Designing a minibinder against a Cohaesibacter oxidoreductase

The target is an oxidoreductase from Cohaesibacter, possibly one domain of it: MSDLKAETAPTLYRDGAFHQDLWTTLEEGADLSDMNNVLVPFKQALELFVARTNLPQAFGVVVGAEDDVAELAPYLDKIAVIDVSFPGFGDGRSFSSARLLKERFGFNGEIRAVGNYILDQMPFLVRCGVDSFVISSPKVRVGLERGDWPEVTNYYQPTGADGDKTIARRPWLRSKQSE

The starting binder has 65 residues: GMTYEEFKEEHRKNMQPAWRNLSDEVIEDMYREFKEKFGDGNVSIFQLWRFMMDYDLEYDRRYVQ

Folding the sequences together gives this model.
């Protein structure tokens, strides 16, 4: 009997493709000793680190928008995955969380975006250091399945010298795009 | 254009908690550079947040030793 989450529609988007999400949030009161690929909320994860609890190799932390990611810095080598949770698309805190984890603290594991982000935010999330996306929105999923990755053609406007020469060979292909 | 008070509030609301306690002097410097770069033009929320995050990441270089 094949009763695996792998038989449902895959919900993890990484490297341009959908994958099964193998991570499970730790249930309250559950014992870590026999678990793998477990996600633990930020506060509980810190308690486990301070108590020097033996952790599974595939241990993950869920970071909410209010959480100060600097508190994770001493423990980053114990974490395989950080889920950065987006409470709503107008809240920039989780973008800053991802950016700090990657750029200031040098986190080498996988940063996953979870929660209430929208398709238009995904390229910026990648620029902030997000490696993958947990897809819960049908609208985002349909957009990704159609290949609707929002991008700005020519992220920078050419200066007068280099960009004009290169692009001017085919002026109709050099259409200006608003960001 | 975005006013200083609007800029300060956006930083406080949208940057990691570690940056919410920056002095007024630091935020004023940041706003001055923001206005120098963007003037009174319209700036998308992503351009604003990227500018702020870039500036915040340079804090130690700018203000610490």

The site is largely helical. The target's Phe95, Leu100 and Phe124 provide hydrophobic surface, beside a small-residue stretch of Gly90, Asp91 and Gly92 and the polar Ser96 and Ser97. Charged residues border it, including Arg99, Glu103, Arg104 and Arg127. The binder meets this surface with the end of helix 1, the following loop and one face of helix 3.

All structures and binding outcomes here are computed by a structure prediction model, not measured. Each mutant is made from, and compared with, the baseline, meaning the best design so far.

1. K13M/M15G/Q16L/M53Q is predicted to weaken binding greatly. The binder's Lys13 and Met15 only graze the target, but its loop residue Gln16 hydrogen-bonds to Ser97 and the backbone of Asp67 and Val69, which a leucine side chain cannot do. Met53, in helix 3, lies against the target's Phe95 and Phe124, where glutamine would be more polar. The mutant has no reliable pose, and no single edit can be blamed.

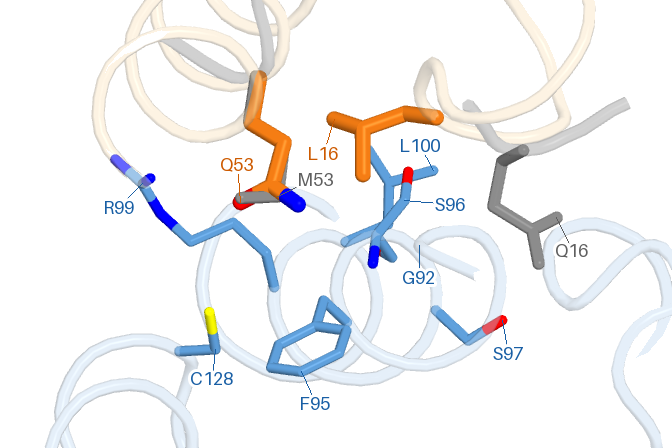
Q16L and M53Q are overlaid on the baseline pose near the target's Phe95, Ser96, Ser97 and Leu100, with old side chains gray, new ones orange and target residues blue. Each close-up shows one of several predicted models, with close polar atoms joined by dashes; only those that persist from model to model count as bonds in the text.

2. N14Y/Q16L/R50Q/M53A is also expected to reduce affinity sharply. The binder's Asn14, at the end of helix 1, hydrogen-bonds to the backbone of the target's Gly92, and tyrosine is much bulkier. The other edits remove Gln16's amide, Arg50's charge and most of Met53's packing surface. With no dependable pose, their effects cannot be separated. The starting design remains the baseline.

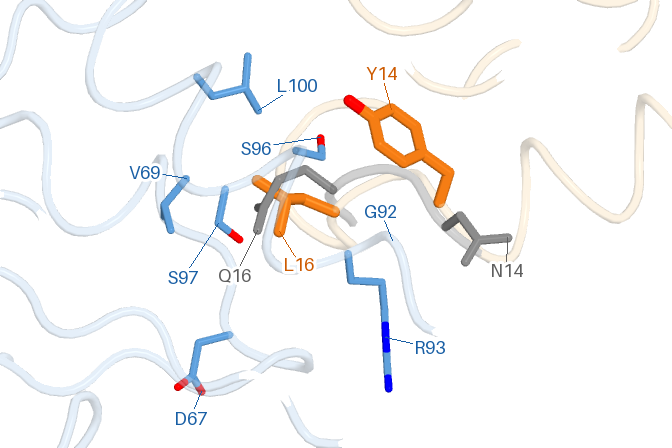
Q16L and N14Y are overlaid on the baseline pose beside the target's Asp67, Gly92, Arg93 and Ser97.

3. W49K alone is predicted to weaken binding severely. The binder's Trp49, in helix 3, rests on the target's Gly90, Asp91, Gly92 and Phe95. Glycines leave the backbone exposed, and a broad, flat ring can cover it well. A flexible, charged lysine probably cannot, although the model settles on no pose that would show this.

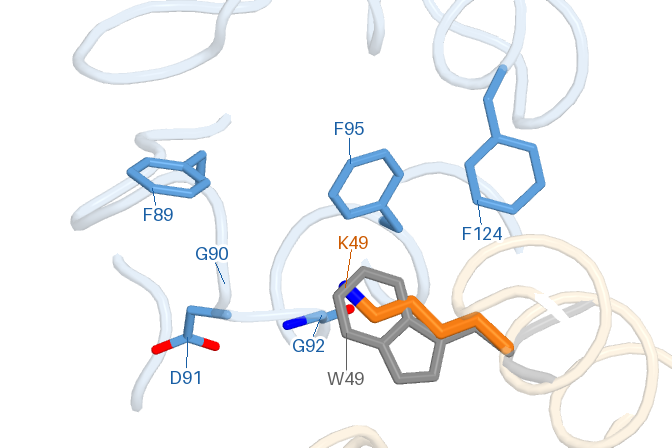
W49K is overlaid on the baseline pose at the target's Gly90, Asp91, Gly92 and Phe95.

4. For M15H/A18Y/F46S/W49Y, the expected reduction in affinity is again large. The binder's loop residues Met15 and Ala18 make only glancing contact. In helix 3, serine removes the Phe46 ring that lies on the target's Gln121 and Phe124, while tyrosine shrinks the ring at 49. Lost packing is plausible, but no convincing pose emerges and tyrosine is not tested alone.

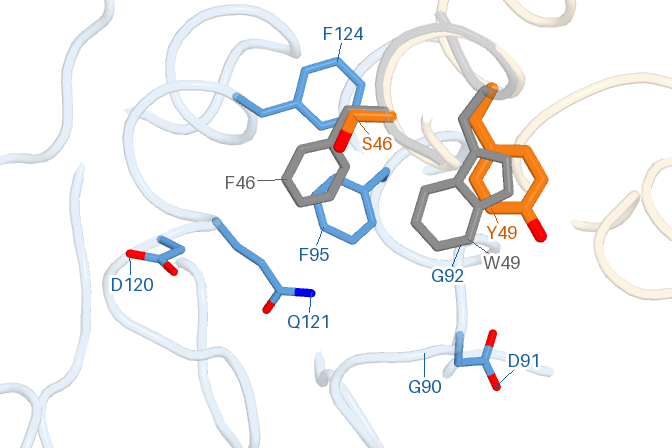
W49Y and F46S are overlaid on the baseline pose near the target's Gly92, Phe95, Gln121 and Phe124.

5. W49R is predicted to weaken binding by a wide margin. Arginine has a flat end group and could in principle pair with the target's Asp91, yet it yields no reliable pose. As with lysine, a long cationic chain seems a poor substitute for the binder's tryptophan over Gly90 to Gly92.

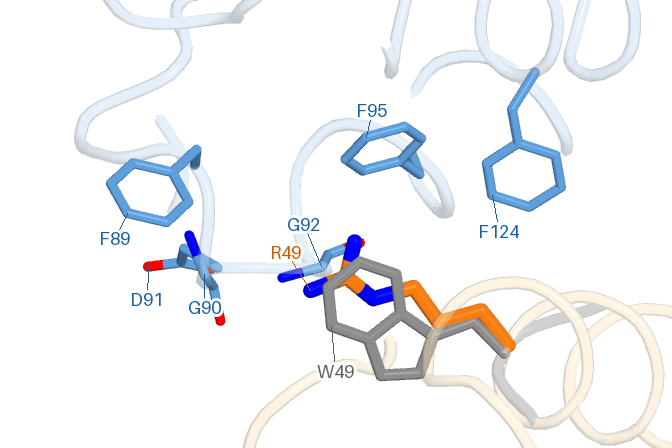
W49R is overlaid on the baseline pose at the target's Gly90, Asp91, Gly92 and Phe95.

6. Q16I is expected to reduce affinity, clearly though less drastically. The binder's Gln16 both touches the target's Val69 and Leu100 and forms hydrogen bonds. Isoleucine could supply hydrophobic contact but no side-chain hydrogen bonds, and the pose becomes uncertain. This single edit suggests that the polar tip matters. The baseline is still the starting design.

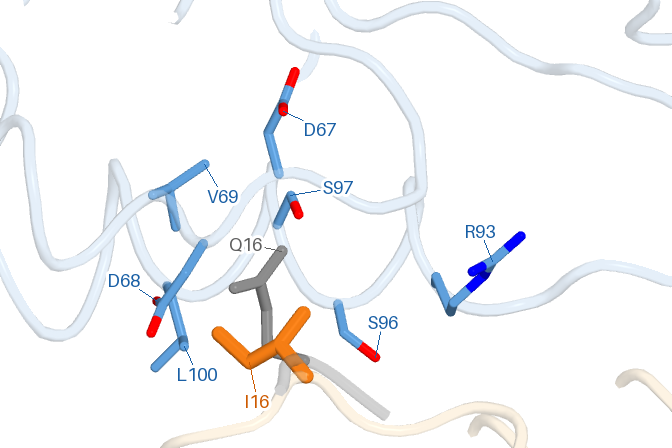
Q16I is shown with the target's Asp67, Val69, Ser96, Ser97 and Leu100.

7. R50D is predicted to strengthen binding greatly. The binder's Arg50, in helix 3, touches the target's Phe124 but puts a positive charge close to Arg127. Aspartate forms salt bridges with both Arg99 and Arg127, keeps contact with Phe124 and also touches Trp172. The pose shifts, bringing the binder's Leu57 against Leu100. Replacing repulsion with attraction is the likely reason for the gain, and this mutant becomes the baseline.

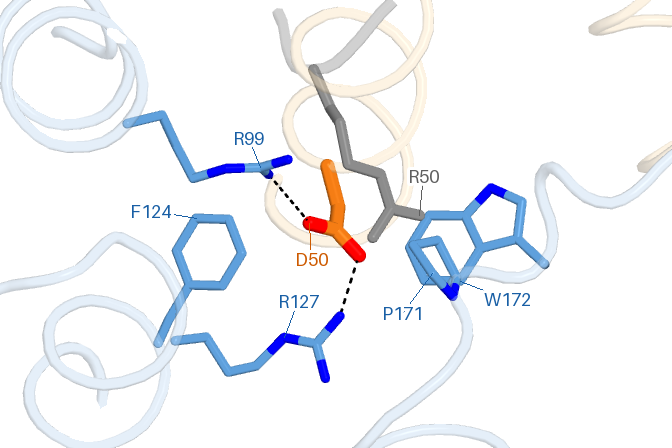
R50D is shown with the target's Arg99, Phe124, Arg127 and Trp172.

8. W49R, now made alongside Asp50, is expected to reduce affinity steeply. This time there is a pose to inspect, though a shifted one. The binder's Arg49 still reaches the target's Phe95 and Phe124 but loses tryptophan's contacts with Gly90, Asp91 and Gly92. Covering that stretch appears to matter even with the new salt bridges available, and Trp49 stays.

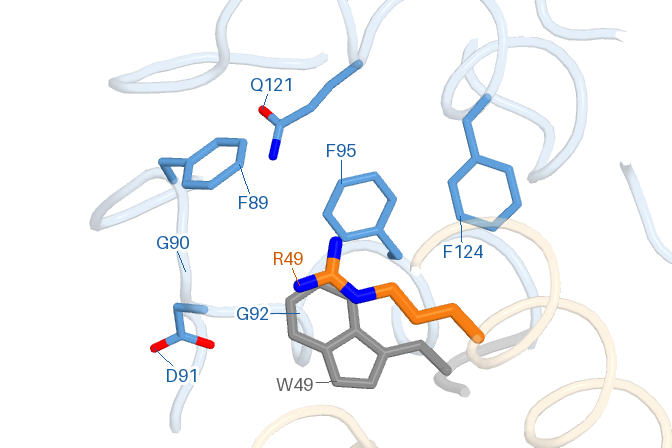
W49R is shown with the target's Gly90, Asp91, Gly92, Phe95 and Phe124.

9. A18P/K37E/F46M/V64L is predicted to strengthen binding substantially. In the binder's helix 2, Lys37 contacts the target's Trp172, whereas Glu37 lies against Arg169, a plausible charge match. Met46 keeps phenylalanine's contacts with Gln121 and Phe124. Pro18, which may stiffen the loop, and Leu64, in helix 3, only brush the target. As the pose shifts, the binder's Gln16 trades its backbone partners for Ala65 and Arg93, and Met53 leaves Cys128. No edit can be credited alone, and all four join the baseline.

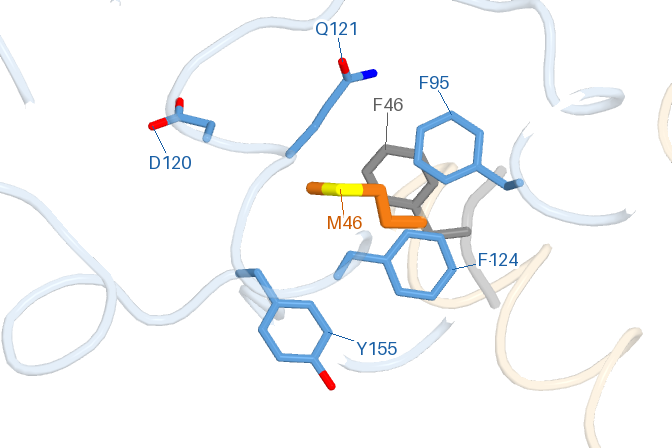
F46M is shown with the target's Phe95, Gln121, Phe124 and Tyr155.

10. With Q16G/E37R/N42V/M46N, affinity is expected to fall a long way. Glycine at binder position 16 gives up the hydrogen bonds and merely grazes the target's Arg93. Arg37 loses Arg169, and Asn46 keeps Phe124 but not Gln121. Val42, in a loop, gains contact with Arg174 in the shifted pose. The loss of Gln16 is a reasonable suspect given mutant 6, but it is not isolated here.

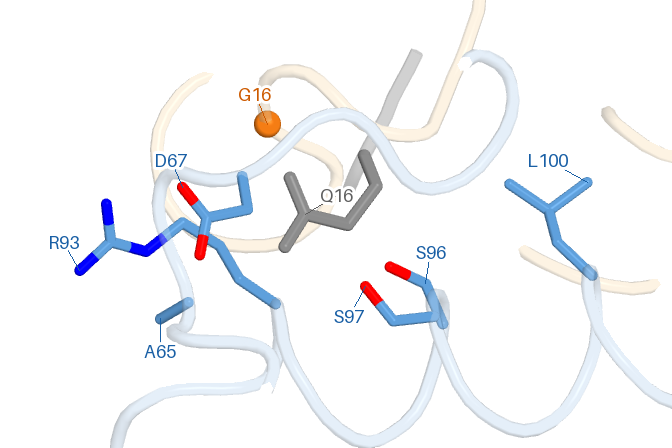
Q16G is shown with the target's Ala65, Arg93, Ser96, Ser97 and Leu100.

11. I45V is predicted to leave binding about the same. The binder's Ile45, in helix 3, only skims the target's Gly90, and the shorter valine has no steady contact. The missing methyl group apparently contributes little, and the baseline keeps isoleucine.

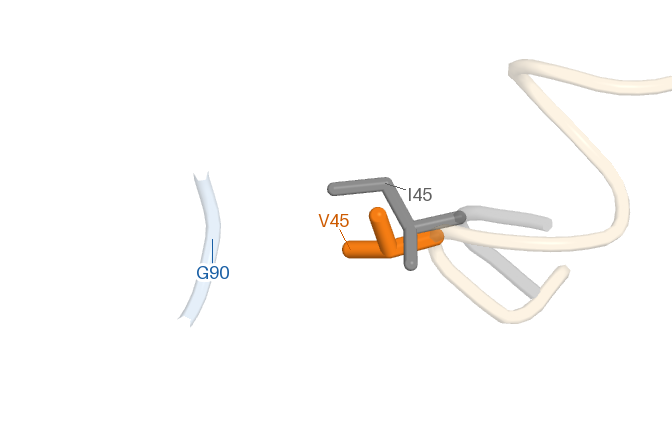
I45V is shown beside the target's Gly90.

12. M46E makes little difference to expected affinity. The binder's Met46 touches the target's Gln121 and Phe124, while glutamate keeps only Phe124. Its methylene groups may provide enough packing, so this position seems not to require a hydrophobic residue. Met46 is retained.

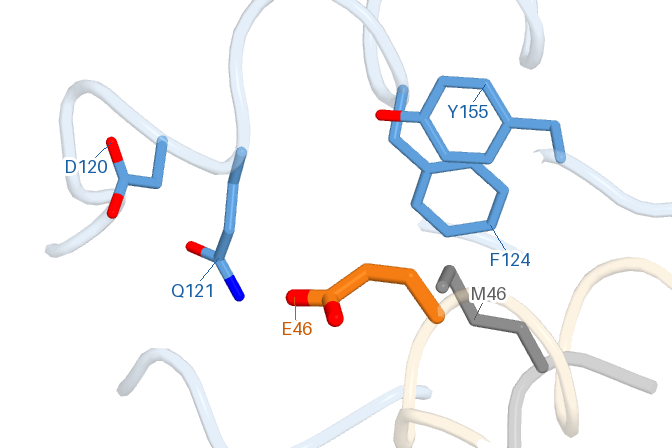
M46E is shown with the target's Asp120, Gln121, Phe124 and Tyr155.

13. N42Q leaves predicted binding essentially unchanged. Neither amide makes steady target contact from this binder loop. Contacts elsewhere rearrange: the binder's Asn14 gains a hydrogen bond involving the target's Ser96, and its Arg61 loses a salt bridge to Glu103. These changes bring no net benefit, and the edit is not kept.

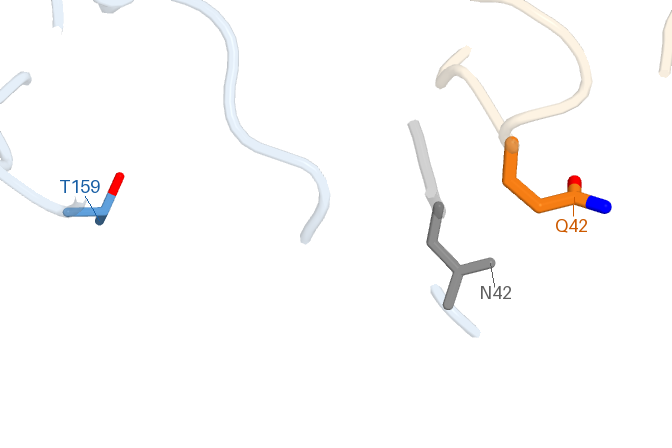
N42Q is shown with the target's Thr159.

14. E33M/E37R/M53K/L57I is predicted to weaken binding markedly. The binder's Lys53 still touches the target's Phe95, Ser96 and Arg99 but loses Phe124, placing a positive charge by hydrophobic surface and an arginine. Arg37 again loses Arg169. Met33, in helix 2, gives up a faint contact with Trp172, while Ile57 keeps Glu103 and adds Arg99. The added positive charges are plausible causes, though neither is tested alone.

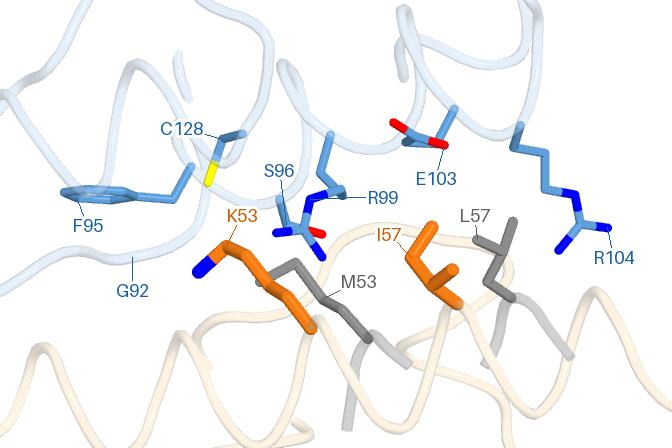
M53K and L57I are shown with the target's Phe95, Ser96, Arg99 and Glu103.

15. Q47M is expected to have little effect on affinity. The binder's Gln47, in helix 3, scarcely reaches the target's Tyr156, whereas methionine rests on Leu173. The pose shifts and the binder's Glu37 gains a salt bridge with Arg170, but Gln16 loses packing against Ser96 and Leu100. Gains and losses may cancel, and the baseline stands.

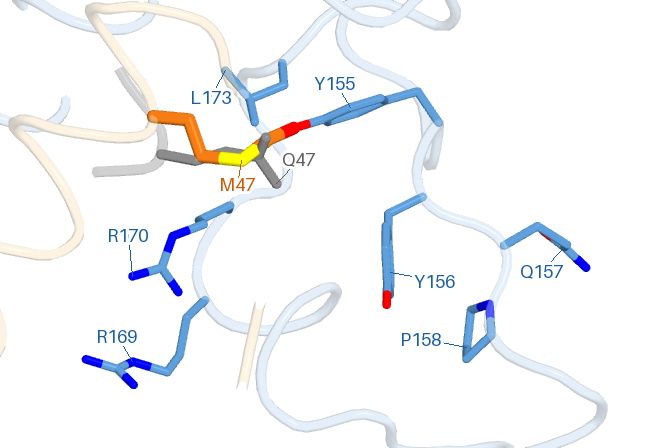
Q47M is shown with the target's Tyr156, Arg170 and Leu173.

16. After D54S, predicted binding is much as before. The binder's Asp54, in helix 3, forms salt bridges with the target's Arg99 and Arg127. Serine loses them and touches Tyr156, as does the binder's Glu37. The contacts do not fully explain the tolerance, though Asp50 may already satisfy both arginines. The baseline keeps Asp54.

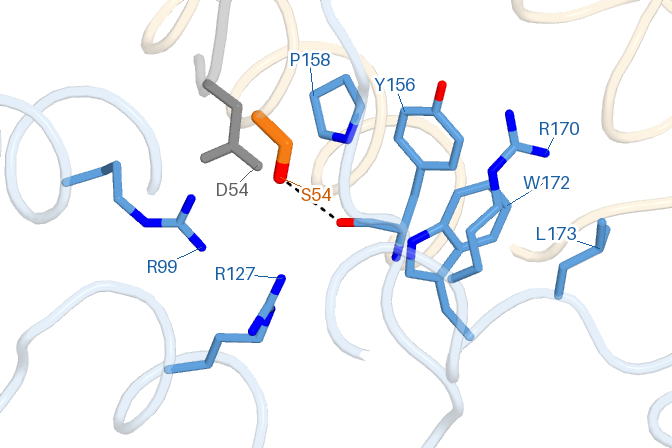
D54S is shown with the target's Arg99, Arg127 and Tyr156.

17. N14F/Q16G/P17H/Q47S is expected to reduce affinity greatly. The binder's Phe14 lies on the target's Gly92 and Phe95 but loses asparagine's hydrogen bonds to Gly92 and Arg93. Gly16 has no steady contact, His17 adds a hydrogen bond to the Asp67 backbone, and Ser47 stays peripheral. In the shifted pose, the binder's Asp50 also loses its salt bridge to Arg99. The new contacts apparently fail to offset these losses, and the mutant is dropped.

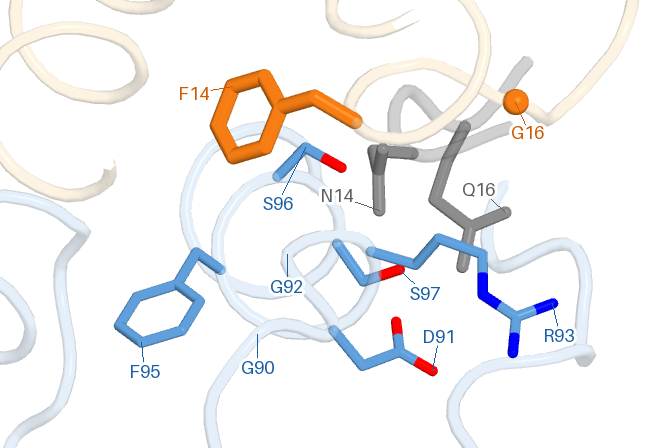
N14F and Q16G are shown with the target's Gly92, Arg93, Phe95, Ser96 and Ser97.

The best design is mutant 9, which carries A18P/K37E/F46M/R50D/V64L relative to the start. It is predicted to bind far more strongly, with a confidently modelled interface: GMTYEEFKEEHRKNMQPPWRNLSDEVIEDMYREFKEEFGDGNVSIMQLWDFMMDYDLEYDRRYLQ

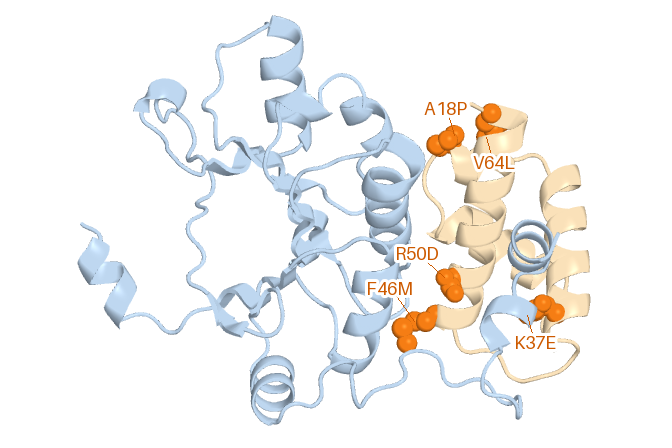
The final complex shows the target in pale blue and the binder in pale orange, with side chains that differ from the start as orange spheres.

The predictions favor three binder features most clearly, each supported by single edits: tryptophan at 49 covering the target's Gly90 to Gly92 and Phe95, aspartate at 50 pairing with Arg99 and Arg127, and glutamine at 16 hydrogen-bonding to Ser97 and nearby backbone. Evidence from combined edits, which is less decisive, favors a hydrophobic Met53 against Phe95 and Phe124, a small polar Asn14 by Gly92, and an acidic Glu37 near Arg169.

Binder positions 42, 45, 46, 47 and 54 each tolerate the single substitution tried, without predicted gain. What the predictions disfavor is positive charge at 49 or 50, and possibly at 37 or 53, along with loss of the hydrogen-bonding side chain at 16.